The target was the transcription elongation factor GreA/GreB N-terminal domain-containing protein.

Target sequence: MTTILTVEGVKKIKEELEYVISSKLLEVEQRLELIRKHGGDIKDATEERDFYKGRIPYLENMLATAKIVGRE

Starting antibody Fv, numbered sequentially along each chain: VH: EVQLVESGGGLVQPGGSLRLSCAASGFSVSRDTVHWVRQAPGKGLEWVASIDLDLDALSYADSVKGRFTISADTSKNTAYLQMNSLRAEDTAVYYCARQPSYKSRPKYSSPIDYWGQGTLVTVSS VL: DIQMTQSPSSLSASVGDRVTITCRASQSIGNMLAWYQQKPGKAPKLLIYSASSLESGVPSRFSGSRSGTDFTLTISSLQPEDFATYYCQQNLLPPLTFGQGTKVEIK

Predicted starting complex, target first:
């Protein structure tokens, strides 16, 4: 499999990685902790966390294996 | 309602070229990912290429890299697959299919959820 | 690349039978698996996403489950319209990969 990224694509992927790692994954883990303490339906928050956990290696793999083209 | 309509299939000789179109409605090709997936007669599904304009990312299967080019025209909400140096083993029904942005679905998931009806490409002498 | 090994390749069953189709991933994919139904001459149709979530409009006789890297599609009571080929598909990492398919035929 070959992925082709522009310079802008690399920037967008790095920005999404930072956002997912530094904000969304942290936020959803805090929500899961509250649900565990107080009860409630954990299914939707668990699916969201699992998605973010899978999204991180997906984006990292794109950066690691891509051919970067210099044109927009 | 989400729809994808493929066109541009036909009969072509080995070494020839063909361009497929995937006209989309009910979603934006600039937001969601469009895939091309092919199926040779009597065979299974094989992913071919993807375009994710949100990330400015194009992806190709090894079997088609260097020969096929995926692109899109956002003003027409249409994706394209330019197929060059065609071989007999490229003979298949070509589907375009949508994978929604995880931000667009009600739950965090991103399956390929809508497919076109396909267009037949036959590569034969 | 993540290989999806689907079994059986085909099966024969009668209306009313419970049918089970399995798919194994070559590495952990979490719940990032979908099941598709394809009838002859038609495009694939999404049945199950996230391993076990039923797509809207799909009959409740279809269900999906996961145990580690093993995934199962179950049809609790096979109907005449369920004779088709079924595919699993992982969407954790590119390249996107499908199982080779399971053809369900009338006995």
């Amino acid at each position: 499999m070959t992925t082709i990224l522009t310079v802008e694509g690399v920037k967008k992927i790095k920005e999404e990685l930072e956002y997912v790692i530094s904000s969304k994954l942290l936020e959803v883990e805090q929500r899961l902790e509250l649900i565990r303490k107080h009860g409630g339906d954990i299914k939707d928050a668990t699916e969201e966390r699992d998605f973010y956990k899978g999204r991180i290696p997906y984006l990292e793999n794109m950066l690691a294996t891509a051919k970067i083209v210099g044109r927009e | 309602e989400v729809q994808l309509v493929e066109s541009g299939g036909g009969l072509v000789q080995p070494g020839g070229s063909l361009r497929l179109s995937c006209a989309a409605s009910g979603f934006s090709v600039s937001r969601d990912t469009v895939h091309w997936v092919r199926q040779a007669p009597g065979k299974g599904l094989e992913w071919v290429a993807s375009i994710d304009l949100d990330l400015d990312a194009l992806s190709y299967a090894d079997s088609v890299k260097g020969r096929f080019t995926i692109s899109a025209d956002t003003s027409k909400n249409t994706a394209y697959l330019q197929m060059n140096s065609l071989r007999a083993e490229d003979t298949a029904v070509y589907y375009c299919a949508r994978q929604p942005s995880y931000k667009s679905r009600p739950k965090y998931s991103s399956p390929i959820d809508y497919w076109g009806q396909g267009t037949l490409v036959t590569v034969s002498s | 690349d993540i290989q999806m090994t689907q079994s059986p390749s085909s099966l024969s069953a009668s209306v009313g039978d419970r049918v089970t189709i399995t798919c194994r991933a070559s590495q952990s994919i979490g719940n990032m698996l979908a099941w598709y139904q394809q009838k002859p001459g038609k495009a694939p149709k999404l049945l199950i996403y996230s391993a076990s979530s039923l797509e809207s409009g799909v009959p409740s006789r279809f269900s999906g489950s996961r145990s580690g890297t093993d995934f199962t599609l179950t049809i609790s009571s096979l109907q005449p319209e369920d004779f088709a080929t079924y595919y699993c598909q992982q969407n954790l990492l590119p390249p996107l990969t499908f199982g080779q398919g399971t053809k369900v035929e009338i006995k």

All structures and outcomes described here were computationally predicted, and none was tested by experiment.

In round 1, VH D56->L + VH K107->Y + VH Y108->M gave a poorer predicted binder, and the starting sequence remained the working design. In CDR-H2, VH L56 gave up the aspartate's hydrogen bond to target T6 and lay against target E8, G9 and K12. In CDR-H3, VH Y107 gained contact with target E48, but VH M108 only grazed target F51, whereas the tyrosine had packed against E48, F51 and Y52. The lost aromatic packing may have contributed, although no change was isolated.

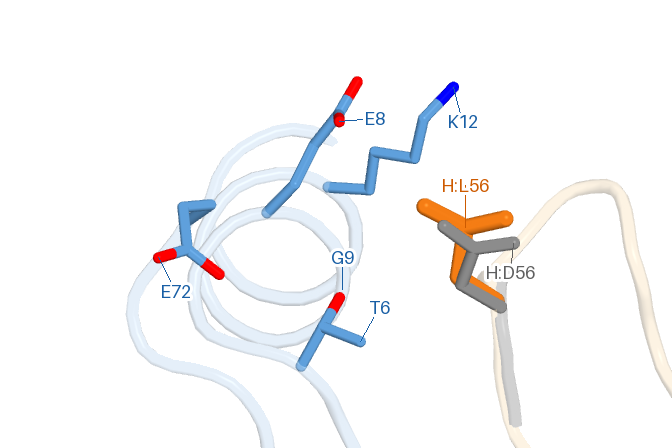
VH D56->L near target T6, E8, G9 and K12, with the old side chain gray, the new one orange and target residues blue. Here and below, any dashes link polar atoms that lie close in one sampled model; the text counts only contacts that most of the models share.

In round 2, VH L55->F was predicted to be neutral and was not kept. The leucine in CDR-H2 had touched target I13 and M62, and the larger ring also reached K12, E16 and L59. This helical surface appeared to have room for an aromatic group, but broader contact alone brought no advantage.

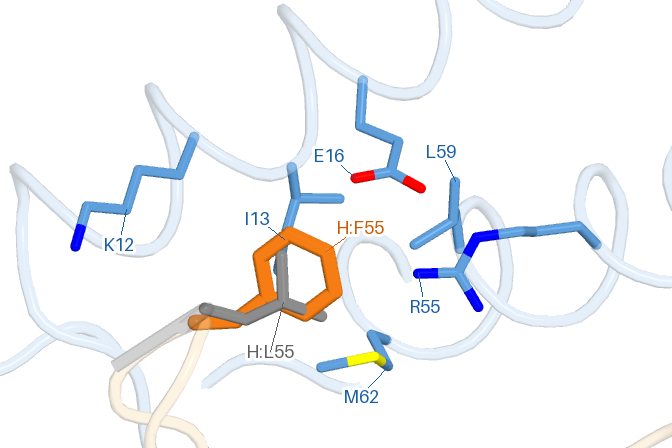
VH L55->F with target K12, I13, E16, L59 and M62.

In round 3, VH L55->F + VH Y102->E + VH Y108->F was favored by the calculation and became the working design. VH F55 made the same contacts as in round 2, and VH F108 preserved the packing on target E48, F51 and Y52. In CDR-H3, VH E102 still touched target F51 but lost the tyrosine's contact with R55 and hydrogen bond to E16, leaving two negative charges close together. Elsewhere, VL P94 gained a backbone hydrogen bond to target N61, and VH D56 left target T6. These mixed shifts did not readily explain the gain.

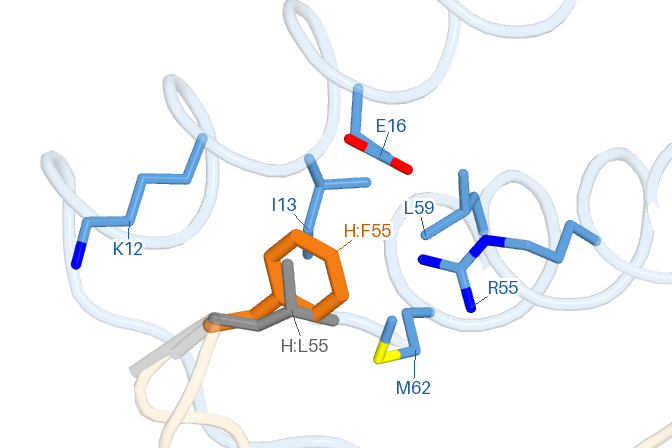
VH L55->F among target K12, I13, E16, R55, L59 and M62.

Round 4 tested the reversion VH F108->Y, which was predicted to be deleterious and was dropped. The phenylalanine had packed against target E48, F51 and Y52, while the tyrosine only brushed E47 and F51. Tyrosine had fitted here in the starting design, so its hydroxyl was probably a context-dependent handicap beside this partly aromatic patch.

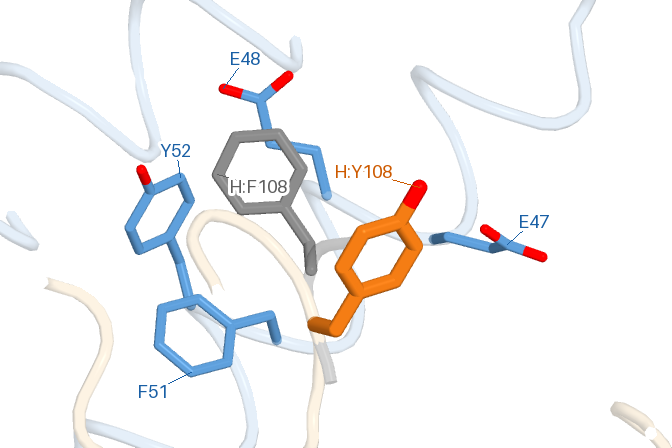
VH F108->Y beside target E47, E48, F51 and Y52.

In round 5, VH D54->G was predicted to be harmless, and the working design stayed as it was. Aspartate and glycine at this CDR-H2 position both made only marginal contact with target K12, suggesting that the side chain contributed little. VH E102 no longer sat close to target E16, with no evident benefit.

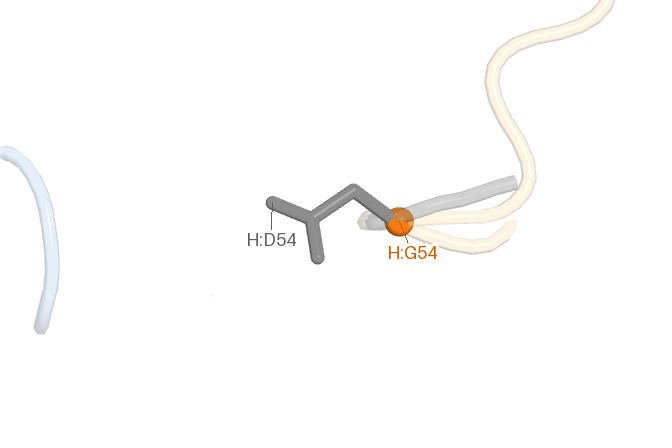
VH D54->G, with no target residue near enough to be drawn.

In round 6, VL L93->K produced a better predicted binder and was carried forward. The leucine in CDR-L3 had rested on target P57 and N61, and the lysine kept only N61. No new salt bridge or hydrogen bond accounted for the result, though a flexible, charged side chain may have suited the polar surroundings of that asparagine.

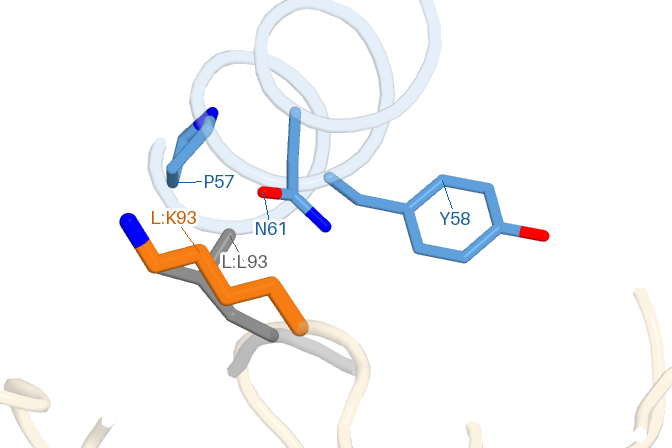
VL L93->K next to target P57, Y58 and N61.

In round 7, VH F108->L was strongly disfavored by the calculation and was discarded. The leucine packed on target E47 in place of E48, F51 and Y52. Hydrophobicity alone therefore seemed insufficient, and the flat ring was probably needed to lie against the target's aromatic pair.

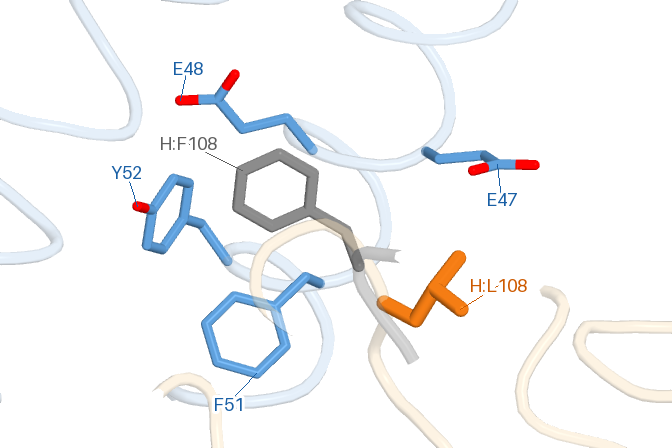
VH F108->L with target E47, E48, F51 and Y52.

Round 8 combined VH D54->G + VL N91->Y + VL P94->L, a set that was predicted to be beneficial and became the working design. VH G54 remained peripheral. In CDR-L3, VL Y91 lightly touched target Y58, where the asparagine had made no stable contact. VL L94 retained the proline's packing on target M1 and Y58 and its backbone hydrogen bond to N61.

The larger differences lay elsewhere. VH D56 formed a salt bridge with target K12, VH Q99 replaced VH D52 as the hydrogen-bond partner of target Y58, and VH F55 lost contact with target M62. The gain may have come from this polar rearrangement, but it could not be assigned to any one change.

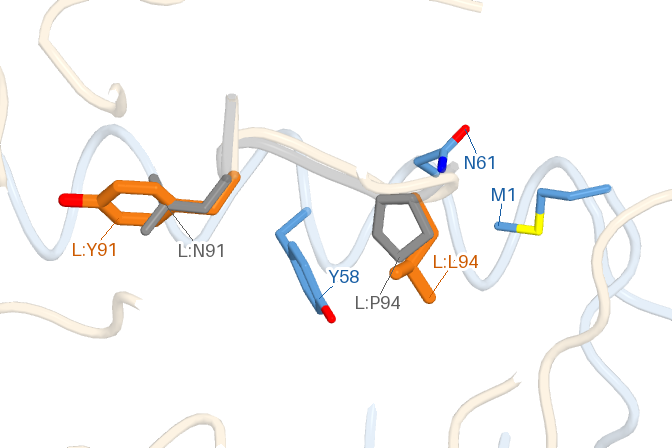
VL P94->L + VL N91->Y near target M1, Y58 and N61.

In round 9, VL L92->F made no appreciable difference to the prediction and was not adopted. Both side chains at this CDR-L3 position packed on target P57, so the ring apparently found no additional surface to cover. VH E102 again came close to the like charge of target E16.

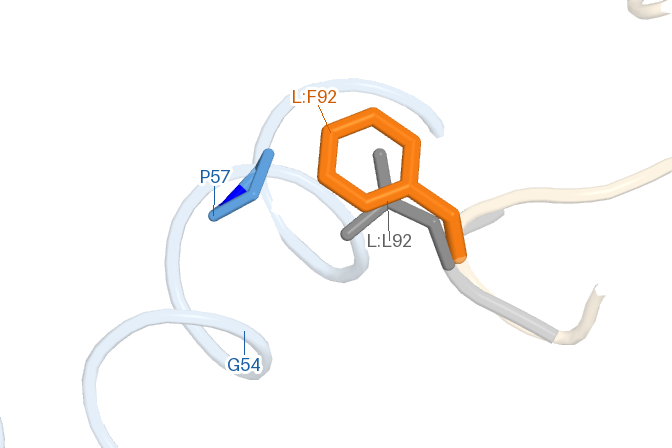
VL L92->F alongside target G54 and P57.

In round 10, VH F55->I + VH F108->Y + VL L94->P gave a much poorer predicted binder and was set aside. VH I55 kept target I13 but lost K12, E16 and L59, and VH Y108 only skimmed target E47, E48 and F51. VL P94 matched the leucine's contacts, although the hydrogen bond from VH Q99 to target Y58 disappeared. Weaker packing at both phenylalanine sites was a plausible cause.

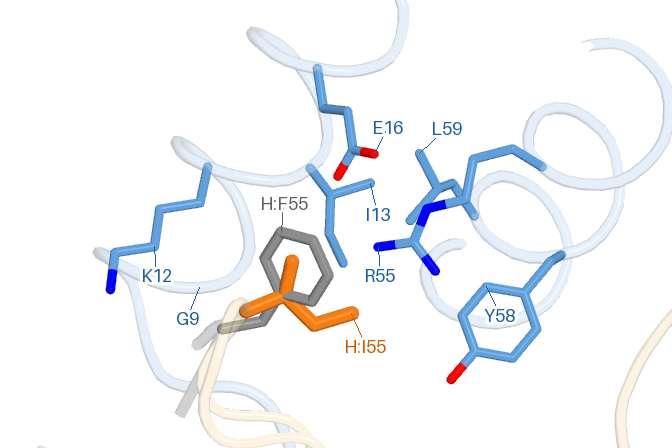
VH F55->I with target K12, I13, E16 and L59.

In round 11, VH F55->L + VH Q99->L + VL L94->Y was predicted to be very harmful and was not retained. VH L55 exchanged target E16 and L59 for M62, and VH L99 in CDR-H3 could not replace the glutamine's hydrogen bond to target Y58. VL Y94 bonded to Y58 itself and touched target T2 and M62, but lost M1 and the backbone bond to N61. The antibody also shifted on the target: framework residues VH W47 and VH D62 released target M1, and the salt bridge to target K12 broke. The bulky tyrosine may have disturbed the fit around the target's N-terminus.

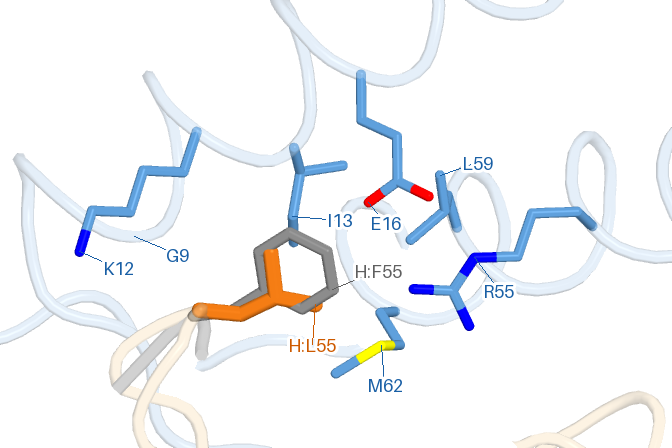
VH F55->L near target K12, I13, E16, L59 and M62.

The calculation strongly disfavored round 12, VH F55->L + VH F108->Y + VL L94->P, so the working design was unchanged. VH L55 covered target K12, I13 and M62, more than isoleucine had in round 10, yet this did not rescue the combination. VH Y108 packed on target E47 and E48 without F51 or Y52. VL P94 again kept the local contacts, while VH Q99 lost its bond to target Y58. The changes shared with round 10 may have accounted for much of the penalty.

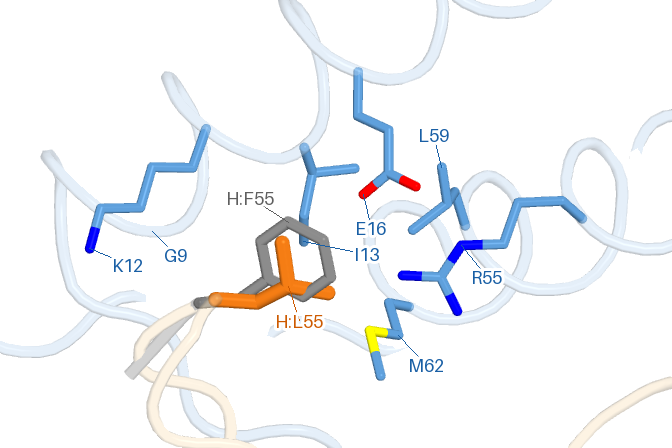
VH F55->L with target G9, K12, I13, E16, L59 and M62.

In round 13, VH F108->Y + VL N31->Y + VL K93->Y was predicted to be deleterious and was not kept. This time VH Y108 retained target E48, F51 and Y52. In CDR-L1, VL Y31 turned a glancing contact with target D50 into packing, and VL Y93 added target P57 and Y58 to N61. However, VH Q99 lost its bond to target Y58, and VH E102 no longer packed on target Y52. The added aromatic surface apparently did not compensate.

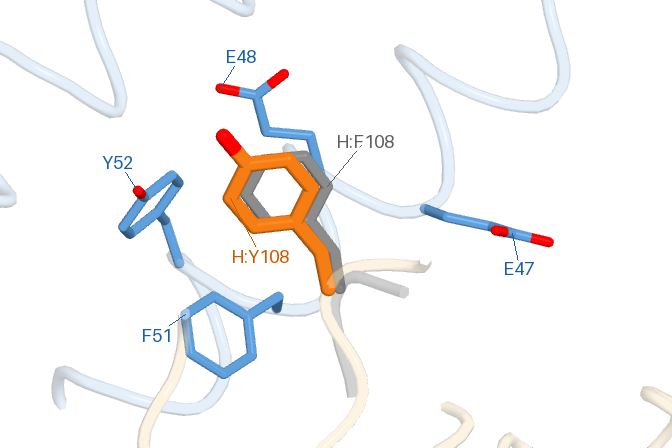
VH F108->Y against target E48, F51 and Y52.

Round 14, VH E102->D + VH S110->R + VL S53->L, yielded a far poorer predicted binder and was discarded. VH E102 had by then been packing on target F51 and Y52 and hydrogen bonding to Y52. The shorter aspartate lost Y52 and formed a salt bridge with target R55, close to the like charge of E16. VH R110 lost the serine's faint contact with target F51, while VL L53 in CDR-L2 packed on target E47. VH F108 also lost target Y52, and the bonds to target K12 and Y58 broke, which together probably outweighed the new salt bridge.

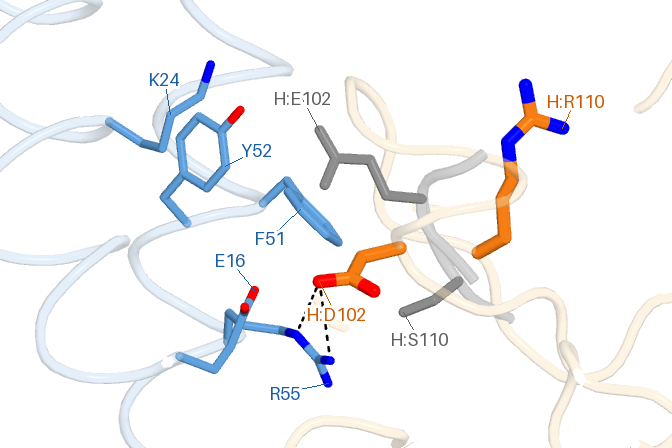
VH E102->D + VH S110->R near target E16, F51, Y52 and R55.

In round 15, VH S59->R + VL Y91->N + VL P95->A was predicted to be highly deleterious and was dropped. In CDR-H2, the serine's hydrogen bond to target T3 gave way to arginine packing on target M1 and T3. VL N91 lost the light touch on target Y58, whereas VL A95 stayed on target M1 as the proline had. The salt bridge to target K12 and the hydrogen bonds to target Y52 and Y58 were also lost. A long side chain beside the target's N-terminal strand, or a less rigid CDR-L3, may have unsettled the interface.

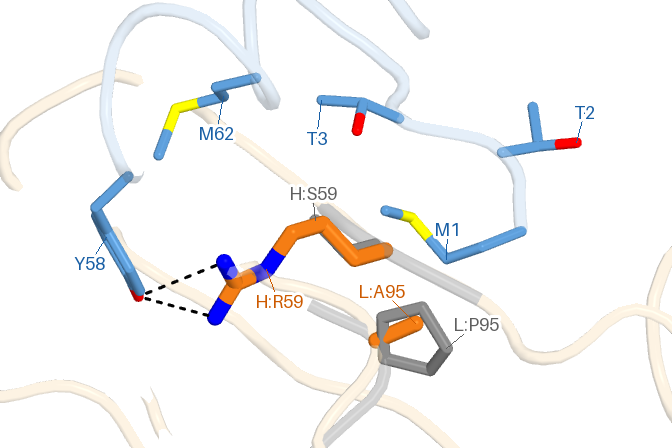
VH S59->R + VL P95->A beside target M1, T2, T3 and Y58.

In round 16, VH F55->W + VH F108->S + VL L94->K was heavily disfavored by the calculation and was not adopted. VH W55 extended the phenylalanine's contacts to target R55 and M62, and VL K94 kept the leucine's contacts while adding a hydrogen bond to target Y58. VH S108, however, scarcely reached target F51. VH E102 left target Y52 for a salt bridge with R55, and VH Q99 lost target Y58. In light of round 7, removal of the ring at VH 108 was a likely contributor.

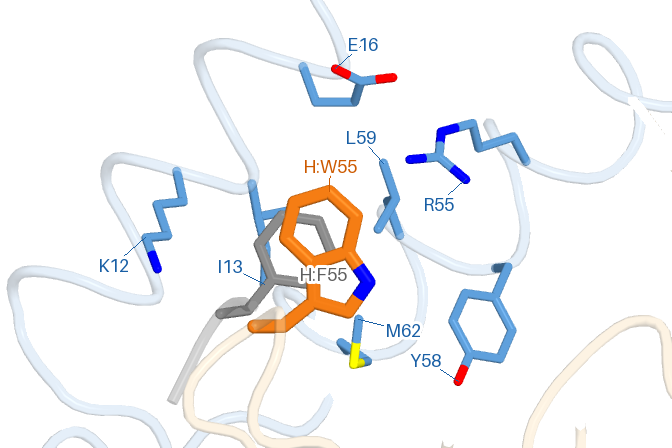
VH F55->W among target K12, I13, E16, R55, L59 and M62.

The best design overall was that of round 8, a far better predicted binder than the start, with a confidently modelled interface. It carried VH D54->G + VH L55->F + VH Y102->E + VH Y108->F + VL N91->Y + VL L93->K + VL P94->L.

Final sequence: VH: EVQLVESGGGLVQPGGSLRLSCAASGFSVSRDTVHWVRQAPGKGLEWVASIDLGFDALSYADSVKGRFTISADTSKNTAYLQMNSLRAEDTAVYYCARQPSEKSRPKFSSPIDYWGQGTLVTVSS VL: DIQMTQSPSSLSASVGDRVTITCRASQSIGNMLAWYQQKPGKAPKLLIYSASSLESGVPSRFSGSRSGTDFTLTISSLQPEDFATYYCQQYLKLPLTFGQGTKVEIK

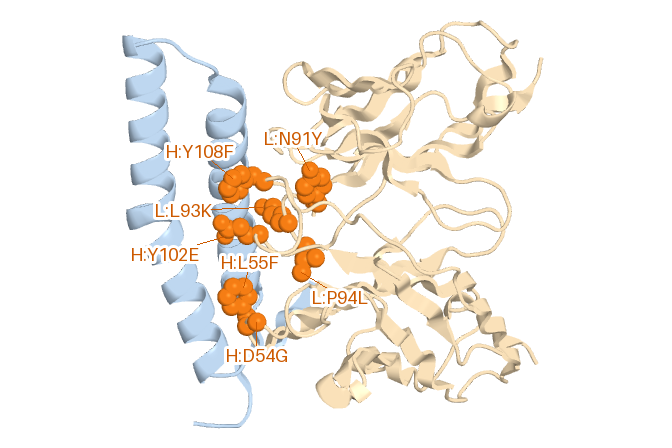
The final complex, with the target pale blue, the binder pale orange and side chains that differ from the start shown as orange spheres.

Taken together, the predictions favored a binder that gripped both the target's N-terminal strand and its helices. VH L58 and VH Y60 paired through their backbones with target I4 and T2, supported by hydrogen bonds from the small, polar VH S59 to target T3 and from VH K65 to target T2. VH W47, VH D62, VL L94 and VL P95 surrounded target M1.

On the helices, the clearest preference was for phenylalanine at VH 108 against target E48, F51 and Y52. Phenylalanine at VH 55 covered target K12, I13, E16 and L59, although it was neutral alone. Lysine was preferred to leucine at VL 93 beside target N61, and either leucine or phenylalanine served at VL 92 against target P57. The favored polar arrangement joined VH D56 to target K12, VH E102 to target Y52 and VH Q99 to target Y58. The last of these bonds was lost in every disfavored variant of the final design, though it was never tested in isolation.

The predictions argued against leucine or tyrosine at VH 108 and, less directly, against shortening VH E102, enlarging VH S59 or placing tyrosine at VL 94. Extra bulk or a new salt bridge to target R55 brought no predicted benefit when the established packing and hydrogen bonds were lost along the way.